# Side-chain requirements of a minibinder for a Bacillaceae MPN domain-containing protein

The target was an MPN domain-containing protein from Bacillaceae.

Target sequence: MTKDKLIIPESCYKVIMEHGRSNLPYESCGLVSGKGRHVQTVWKLVNEIKSDRRYFVGEKVIERTLEQIDKKKEKVIAIYHSHPATEPIPSSYDIVNHPNDELVMMIISYKSDKPQLKCYRVHNKTYNECLFLIDPNS

Starting binder sequence: LLPGYRHRFRIRTAEKNGEEYFLYMFIAQNLKEPSLILVYAYLFEGGRYRDFNFVSSSERDVERKLKRFLAKEGFKLIR

Backbone model:
């Protein structure tokens, strides 16, 4: 059953892609909110660690972002980060630090000339691909 | 960030009157004294910010106190 397919507006995909590109060679990260499986808003976060393998965002930045999401009557759907030089495959660090099994983990990779987005669901230190659709009329 | 602490961000789910709420948790555990755990937790109930901040001695103690403090405000921890 593929009812968990994530619907991503093309404008939201472009925000994620451009954020990751502008942050090279360091990892970028952010939150994705909307309703159900429909993405509506991308929230770019400032990675406080200048690293190509890890990211960290301050508690107050996350809290303010979550407040804004609540004010928009949206719900966190996903958390994203970039892999500047590796495949879009979760590392053990990514899995351990994923905050909730109901949230999608989105990884955008710049290893190849063309950026590659992958989405995952994380359960008990394992992961499976989450299907998604980029909606071009958005 | 506190020096000498391991910081974790977790999201739980609480329930009140048939409605589910994400409970956001920032947890800081002292690296030299692992029985010193600081918890900052909060949720939004109809746009109202509700927080549940406390100190704990273990992961089990975090779970126990979280359930107790949530219950005082009518919430039940469900995931």
């Amino acid at each position: 059953m593929t009812k968990d397919k994530l619907i991503i507006p093309e404008s939201c995909y472009k925000v994620i892609m451009e954020h990751g590109r502008s942050n090279l060679p360091y990892e970028s990260c952010g939150l994705v909110s909307g309703k159900g499986r429909h993405v509506q808003t991308v929230w770019k976060l400032v990675n406080e660690i200048k690293s190509d393998r890890r990211y960290f965002v301050g508690e107050k930045v996350i809290e303010r972002t979550l407040e804004q999401i609540d004010k928009k009557k949206e719900k966190v759907i996903a958390i994203y980060h970039s892999h500047p030089a590796t495949e879009p495959i979760p590392s053990s660090y990514d899995i351990v630090n994923h905050p909730n099994d109901e949230l999608v983990m989105m990884i955008i990779s710049y290893k190849s000339d063309k950026p590659q987005l992958k989405c995952y669901r994380v359960h008990n230190k394992t992961y499976n691909e989450c299907l998604f659709l980029i909606d071009p009329n958005s | 960030l506190l020096p000498g602490y391991r910081h974790r961000f977790r999201i739980r789910t609480a329930e009140k009157n048939g409605e589910e709420y994400f409970l956001y948790m920032f947890i800081a555990q002292n690296l030299k004294e692992p029985s010193l755990i600081l918890v900052y937790a909060y949720l939004f109930e109809g746009g109202r910010y509700r927080d549940f901040n406390f100190v704990s001695s273990s992961e089990r103690d975090v779970e126990r106190k979280l359930k107790r403090f949530l219950a005082k405000e009518g919430f039940k921890l469900i995931r």

All structures and effects on binding are computed predictions, presumably reasonable but not measured.

## 1. p.Phe26Ile

The starting design served as the first template. Its Phe26, on strand 2, lay against Glu59 and Ile62 in a target helix. Due to p.Phe26Ile, the predicted interaction was severely undermined. The variant could not be placed reliably on the target, but the shorter, branched isoleucine probably failed to cover the same surface as the ring.

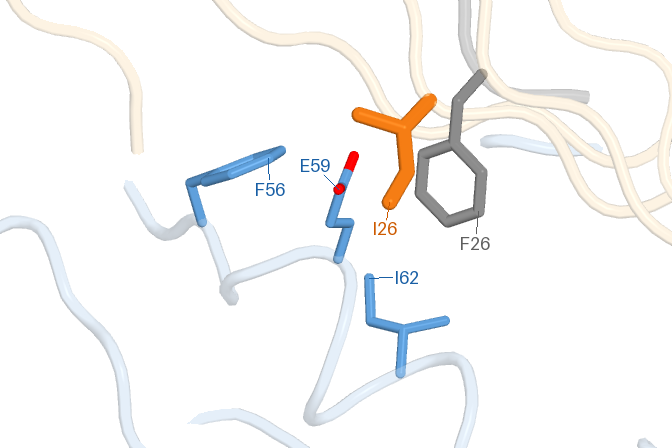
The p.Phe26Ile site, with the old side chain in gray, the new one in orange and target Phe56, Glu59 and Ile62 in blue. Dashes in these pictures mark polar contacts in a single prediction; some don't hold up in repeat predictions, and the text doesn't count them.

## 2. p.Tyr24Met

Binder Tyr24, also on strand 2, rested on target Leu66. Following p.Tyr24Met, the modelled complex was far less stable. Its geometry was uncertain, although a flexible methionine may have been a poor substitute for a rigid ring beside the leucine.

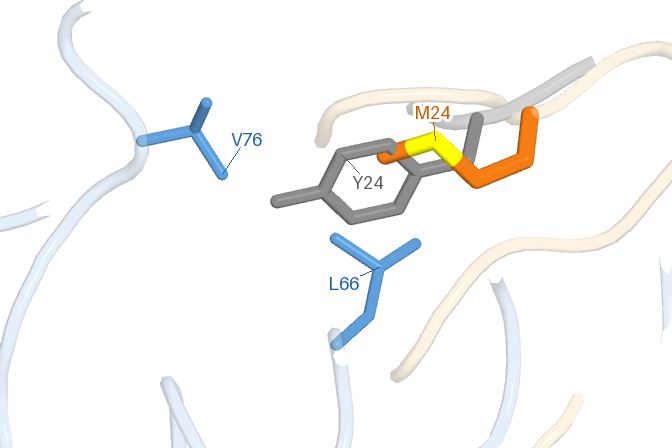
The p.Tyr24Met site with target Leu66 and Val76.

## 3. p.Phe9Asn

On strand 1, binder Phe9 contacted target Ile62 and Pro99. Once p.Phe9Asn was made, the binder was expected to grip the target far more loosely than the template did. No dependable arrangement emerged; a small polar amide presumably suited these nonpolar partners poorly.

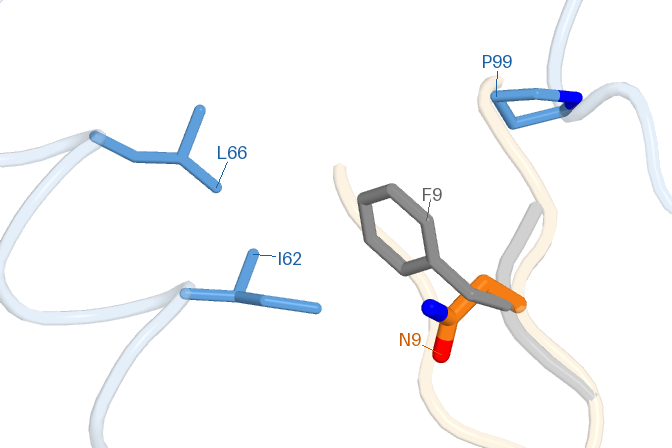
The p.Phe9Asn variant laid onto the template's pose, with target Ile62, Leu66 and Pro99.

## 4. p.Ile11Pro

Binder Ile11, on strand 1, nestled against Pro99 and Asn100 in a target loop, and its backbone hydrogen-bonded to Asn100 and to the main chain of Pro99. Due to p.Ile11Pro, the computed interaction was greatly weakened, leaving the new contacts undefined. Proline lacks an amide hydrogen, so it probably broke the backbone pairing as well as altering the side-chain fit.

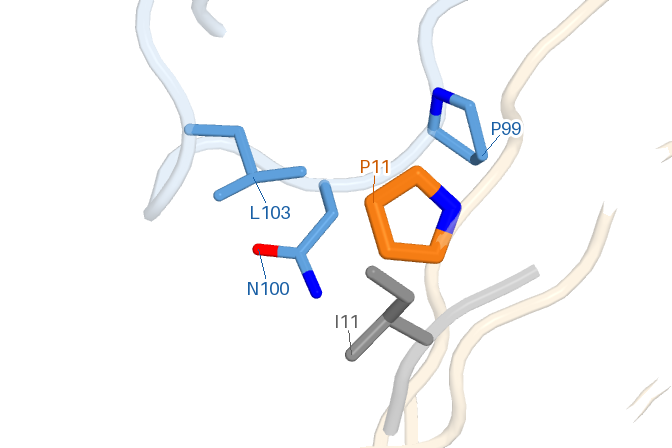
The p.Ile11Pro site with target Pro99, Asn100 and Leu103.

## 5. p.Ile11Phe

The same isoleucine, beside target Pro99 and Asn100, was next replaced by phenylalanine. Following p.Ile11Phe, the complex was predicted to be much less stable, and its structure was unreliable. Phenylalanine retains the amide hydrogen, which suggested that side-chain size and shape mattered here in their own right.

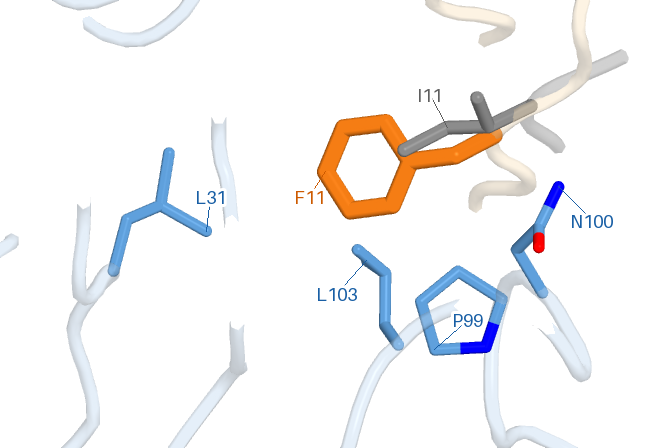
The p.Ile11Phe site with target Leu31, Pro99, Asn100 and Leu103.

## 6. p.Gly47Ala

Gly47, in a binder loop, only grazed target Asp70. With p.Gly47Ala in place, the binder's modelled grip was far looser than the template's. Its position became uncertain, and so marginal a contact did not explain the loss. The loop may have needed a backbone conformation that glycine adopts more readily than alanine.

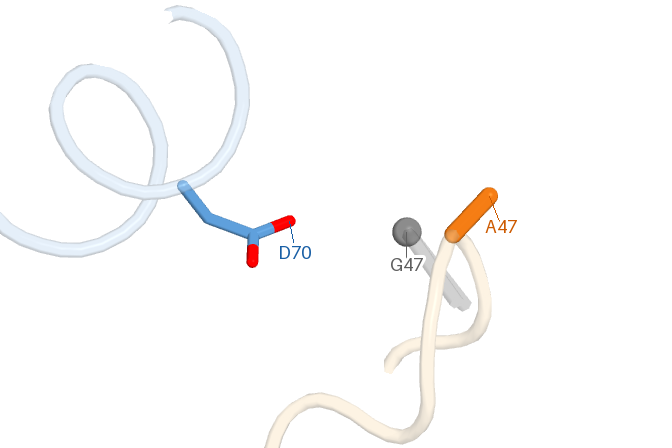
The p.Gly47Ala site with target Asp70.

## 7. p.Arg12Asn

Binder Arg12, on strand 1, made glancing contact with target Asn100. Due to p.Arg12Asn, the predicted interaction was undermined. No trustworthy placement resulted, and the original contact offered little explanation. Lost positive charge near an acidic surface, or asparagine's low preference for strands, may have contributed.

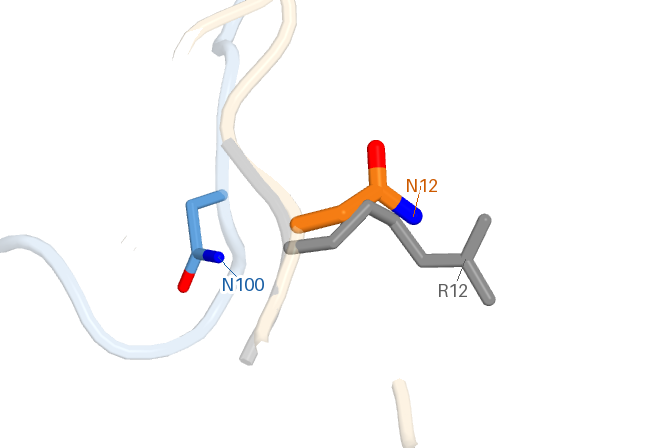
The p.Arg12Asn site with target Asn100.

## 8. p.Phe44Tyr

Binder Phe44, on strand 3, covered Leu66, Glu67 and Asp70 of the target helix. Following p.Phe44Tyr, the computed complex was far less stable. Its contacts could not be assigned, but the added hydroxyl may have been crowded or buried without a suitable partner.

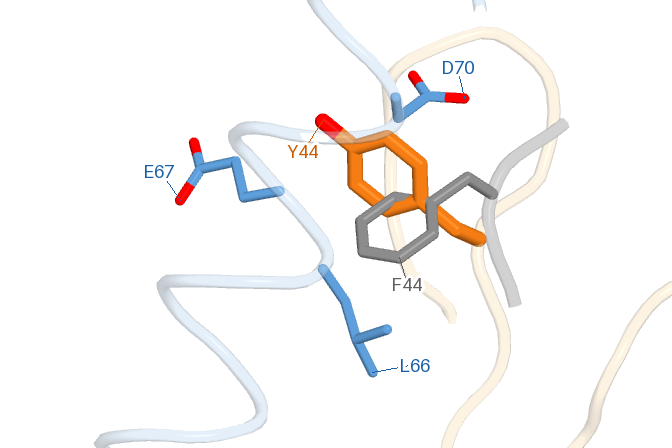
The p.Phe44Tyr site with target Leu66, Glu67 and Asp70.

## 9. p.Phe26His

Histidine replaced the binder ring that met target Glu59 and Ile62. Once p.Phe26His was made, the binder was expected to hold the target much more loosely than the template did, in no well-defined orientation. A smaller, polar ring apparently could not supply the broad hydrophobic face that Ile62 favored.

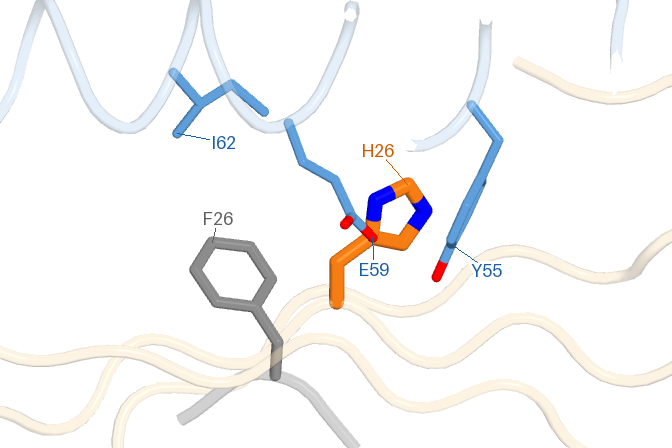
The p.Phe26His site with target Tyr55, Glu59 and Ile62.

## 10. p.Phe9Asp

Binder Phe9, adjoining target Ile62 and Pro99, was exchanged for aspartate. Due to p.Phe9Asp, the modelled interaction was severely undermined, and the binding mode was unresolved. As with asparagine, lost hydrophobic contact was the likely cause, perhaps compounded by a negative charge near an acidic helix.

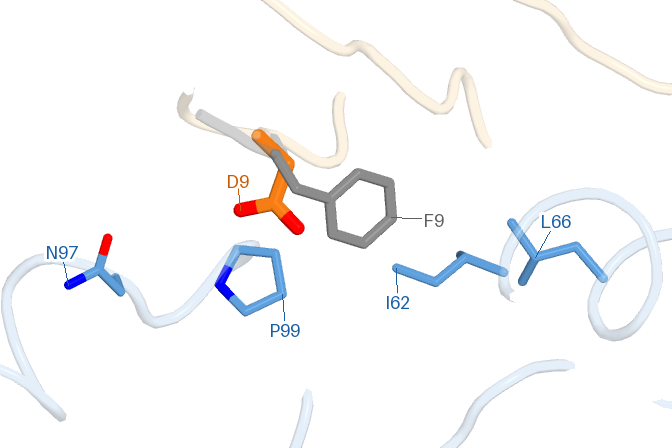
The p.Phe9Asp variant laid onto the template's pose, with target Ile62, Leu66, Asn97 and Pro99.

## 11. p.Tyr40Lys

Binder Tyr40, on strand 3, leaned on target Glu63 and hydrogen-bonded to it. Following p.Tyr40Lys, the predicted complex was far more stable, and this variant replaced the starting design as the template. Lys40 formed salt bridges with target Glu59 and Glu63. These lay a helical turn apart, and a flexible cation probably complemented them better than a neutral phenol.

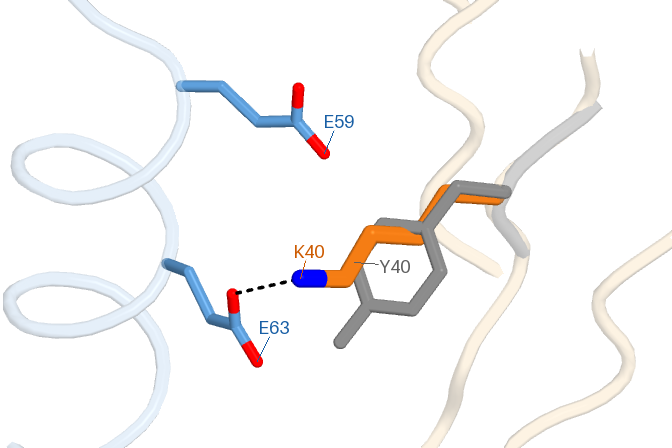
The p.Tyr40Lys site with target Glu59 and Glu63.

## 12. p.Arg79His

The binder's C-terminal Arg79 lay along Glu102 in a target loop and formed a salt bridge with it. Once p.Arg79His was made, the computed grip was looser than the template's. His79 scarcely reached Glu102, and binder Tyr49 lost its packing against target Glu63. Histidine, shorter and mostly uncharged, presumably could not sustain the ion pair.

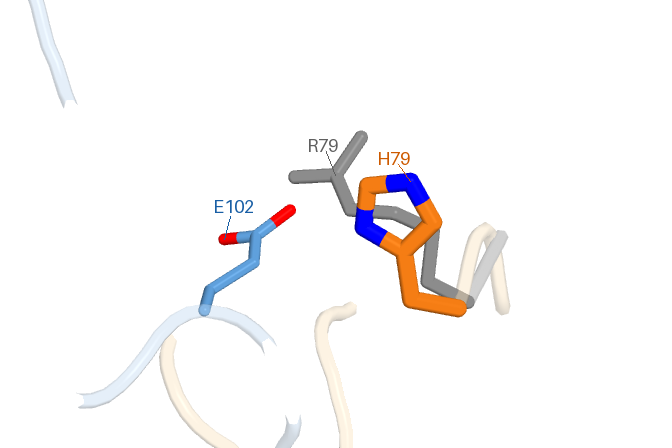
The p.Arg79His site with target Glu102.

## 13. p.Tyr49Arg

On strand 4, binder Tyr49 touched target Glu63 and shared a hydrogen bond with it. Due to p.Tyr49Arg, the predicted interaction was reinforced, and the mutation joined Lys40 in the template. Arg49 made salt bridges with target Glu63 and Glu67, probably extending charge complementarity along the helix.

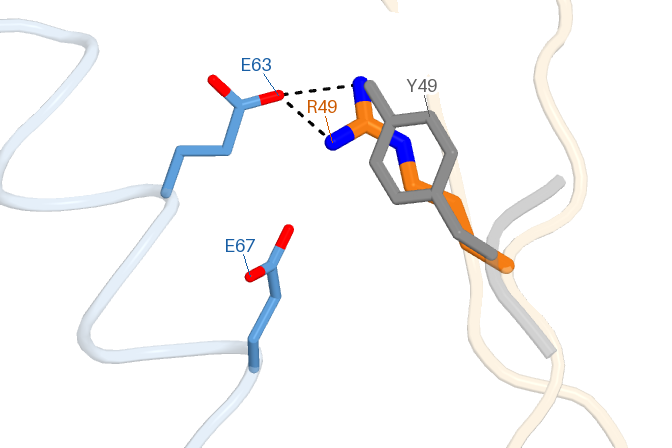
The p.Tyr49Arg site with target Glu63 and Glu67.

## 14. p.Phe44His

Binder Phe44, still spanning target Leu66, Glu67 and Asp70, was changed to histidine. Following p.Phe44His, the modelled complex was less stable. His44 retained only Asp70, and binder Tyr42 also lost contact with Leu66. The smaller, polar ring seemed to loosen the hydrophobic cluster around that leucine.

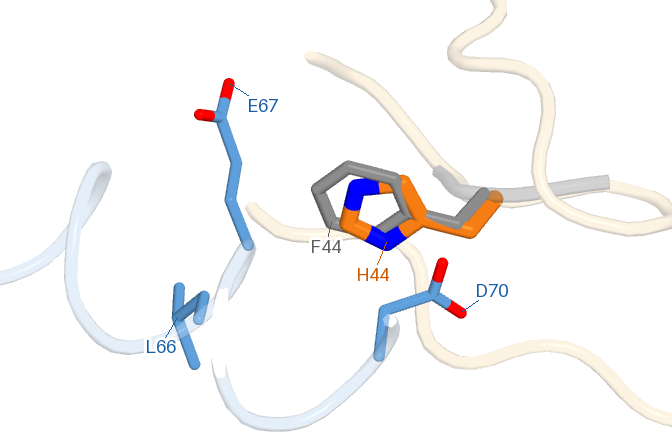
The p.Phe44His site with target Leu66, Glu67 and Asp70.

## 15. p.Tyr42Phe

Binder Tyr42, on strand 3, sat against target Glu63 and Leu66. Once p.Tyr42Phe was made, the binder was expected to grip more tightly than the template did, and the mutation was carried forward. Phe42 kept the same partners, while binder Lys40 lost its salt bridge to target Glu59, so the contacts did not explain the gain. Removing a hydroxyl that made no hydrogen bond to the target may have lowered the cost of burying the ring.

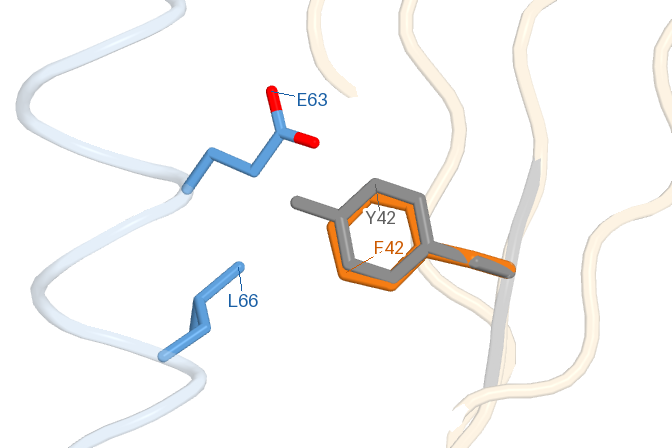
The p.Tyr42Phe site with target Glu63 and Leu66.

## 16. p.Phe22Pro

Binder Phe22, on strand 2, contacted target Lys75, Val76 and Leu103. The p.Phe22Pro mutation left the predicted interaction essentially undisturbed, and the template was retained. Pro22 touched only Lys75. Binder Arg49 lost its packing with target Glu63 and its bridge to Glu67, whereas binder Lys40 regained Glu59. These changes may have offset one another, or the ring may have contributed little.

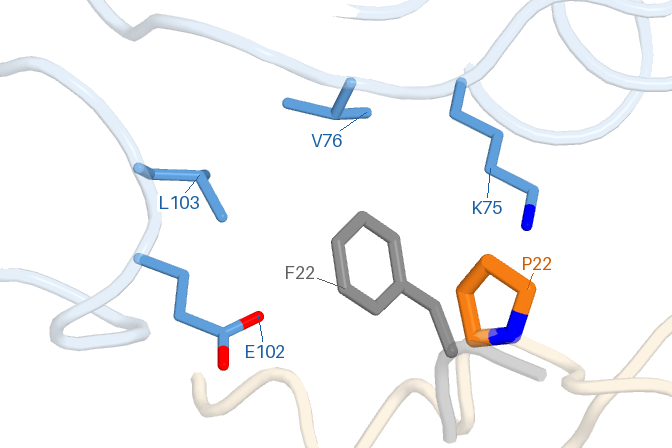
The p.Phe22Pro site with target Lys75, Val76, Glu102 and Leu103.

## 17. p.Phe26Lys

Lysine was introduced where binder Phe26 bordered target Glu59 and Ile62. Following p.Phe26Lys, the computed complex was far less stable. Lys26 paired with target Glu59 and Glu63 but lost Ile62. Binder Lys40 no longer bridged to Glu63, and binder Phe9 and Phe22 parted from target Leu66 and Lys75, respectively. The new charge probably competed with Lys40 while sacrificing the broad nonpolar contact that isoleucine and histidine had also seemed unable to replace.

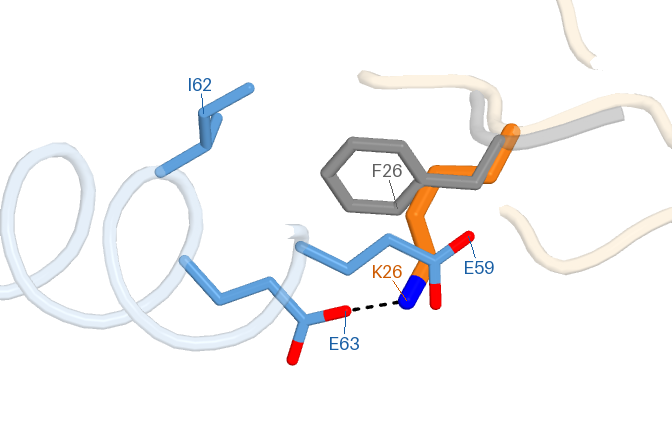
The p.Phe26Lys site with target Glu59, Ile62 and Glu63.

## 18. p.Phe44Asn

Asparagine replaced the binder ring lying over target Leu66, Glu67 and Asp70. With p.Phe44Asn in place, the binder was predicted to hold the target more loosely than the template did. Like histidine, Asn44 reached only Asp70. Together with the tyrosine variant, this suggested a site fitted to an unsubstituted, nonpolar ring.

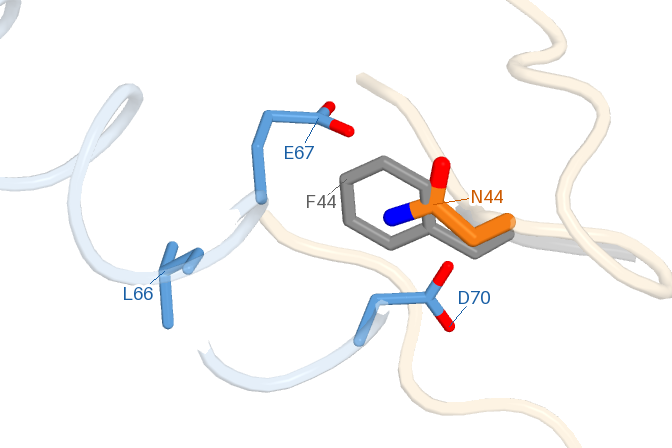
The p.Phe44Asn site with target Leu66, Glu67 and Asp70.

## 19. p.Leu1Met

The binder's N-terminal Leu1 rested against Phe56 in a target loop. With p.Leu1Met, the modelled interaction was about as strong as before, and the mutation was not adopted. Met1 preserved the Phe56 contact, and binder Lys40 regained its bridge to target Glu59. Either hydrophobic side chain appeared adequate at this terminus.

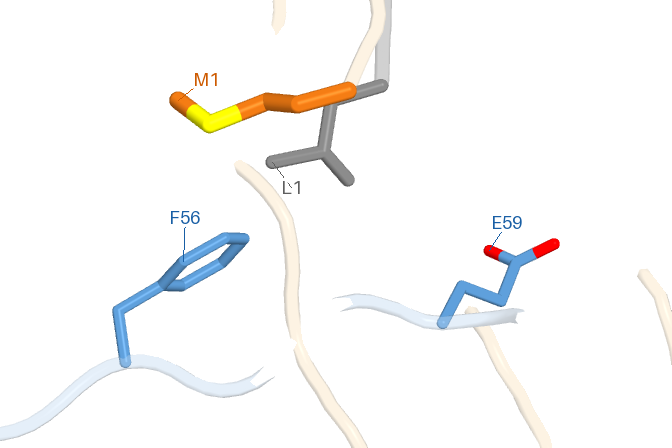
The p.Leu1Met site with target Phe56 and Glu59.

## The resulting design and the target's preferences

The best design overall carried p.Tyr40Lys/p.Tyr42Phe/p.Tyr49Arg and was predicted to bind far better than the starting design, with a confidently modelled interface.

Final binder sequence: LLPGYRHRFRIRTAEKNGEEYFLYMFIAQNLKEPSLILVKAFLFEGGRRRDFNFVSSSERDVERKLKRFLAKEGFKLIR

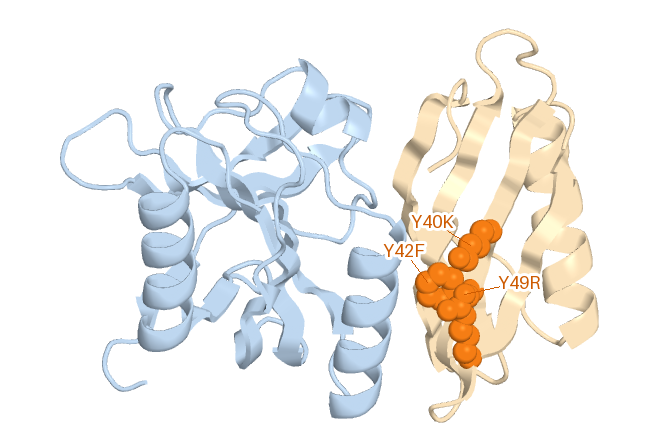
The final complex, with the target in pale blue, the binder in pale orange and the side chains of p.Tyr40Lys/p.Tyr42Phe/p.Tyr49Arg as orange spheres.

The predictions favored an aromatic binder surface over target Ile62, Leu66 and Pro99, with phenylalanine at positions 9, 26, 42 and 44 and tyrosine at 24. Beside it, they favored long cationic side chains: Lys40 and Arg49 facing the acidic helix around target Glu63 and Glu67, and Arg79 facing Glu102. Strand 1 secured the target's Val96 to Asn100 segment through hydrogen bonds and packing from binder Arg10 and Ile11, with isoleucine preferred to proline or phenylalanine at 11. Binder positions 1 and 22 tolerated the one substitution tried at each.

The changes to avoid, according to the predictions, were smaller or more polar residues at binder positions 9, 26 and 44, even an added hydroxyl at 44, as well as methionine at 24 and histidine at 79. Binder Gly47 and Arg12 were best retained despite their minimal contacts. Positive charge improved predicted binding where it replaced tyrosines hydrogen-bonded to target Glu63, but greatly weakened it where it displaced the Phe26 ring from target Ile62.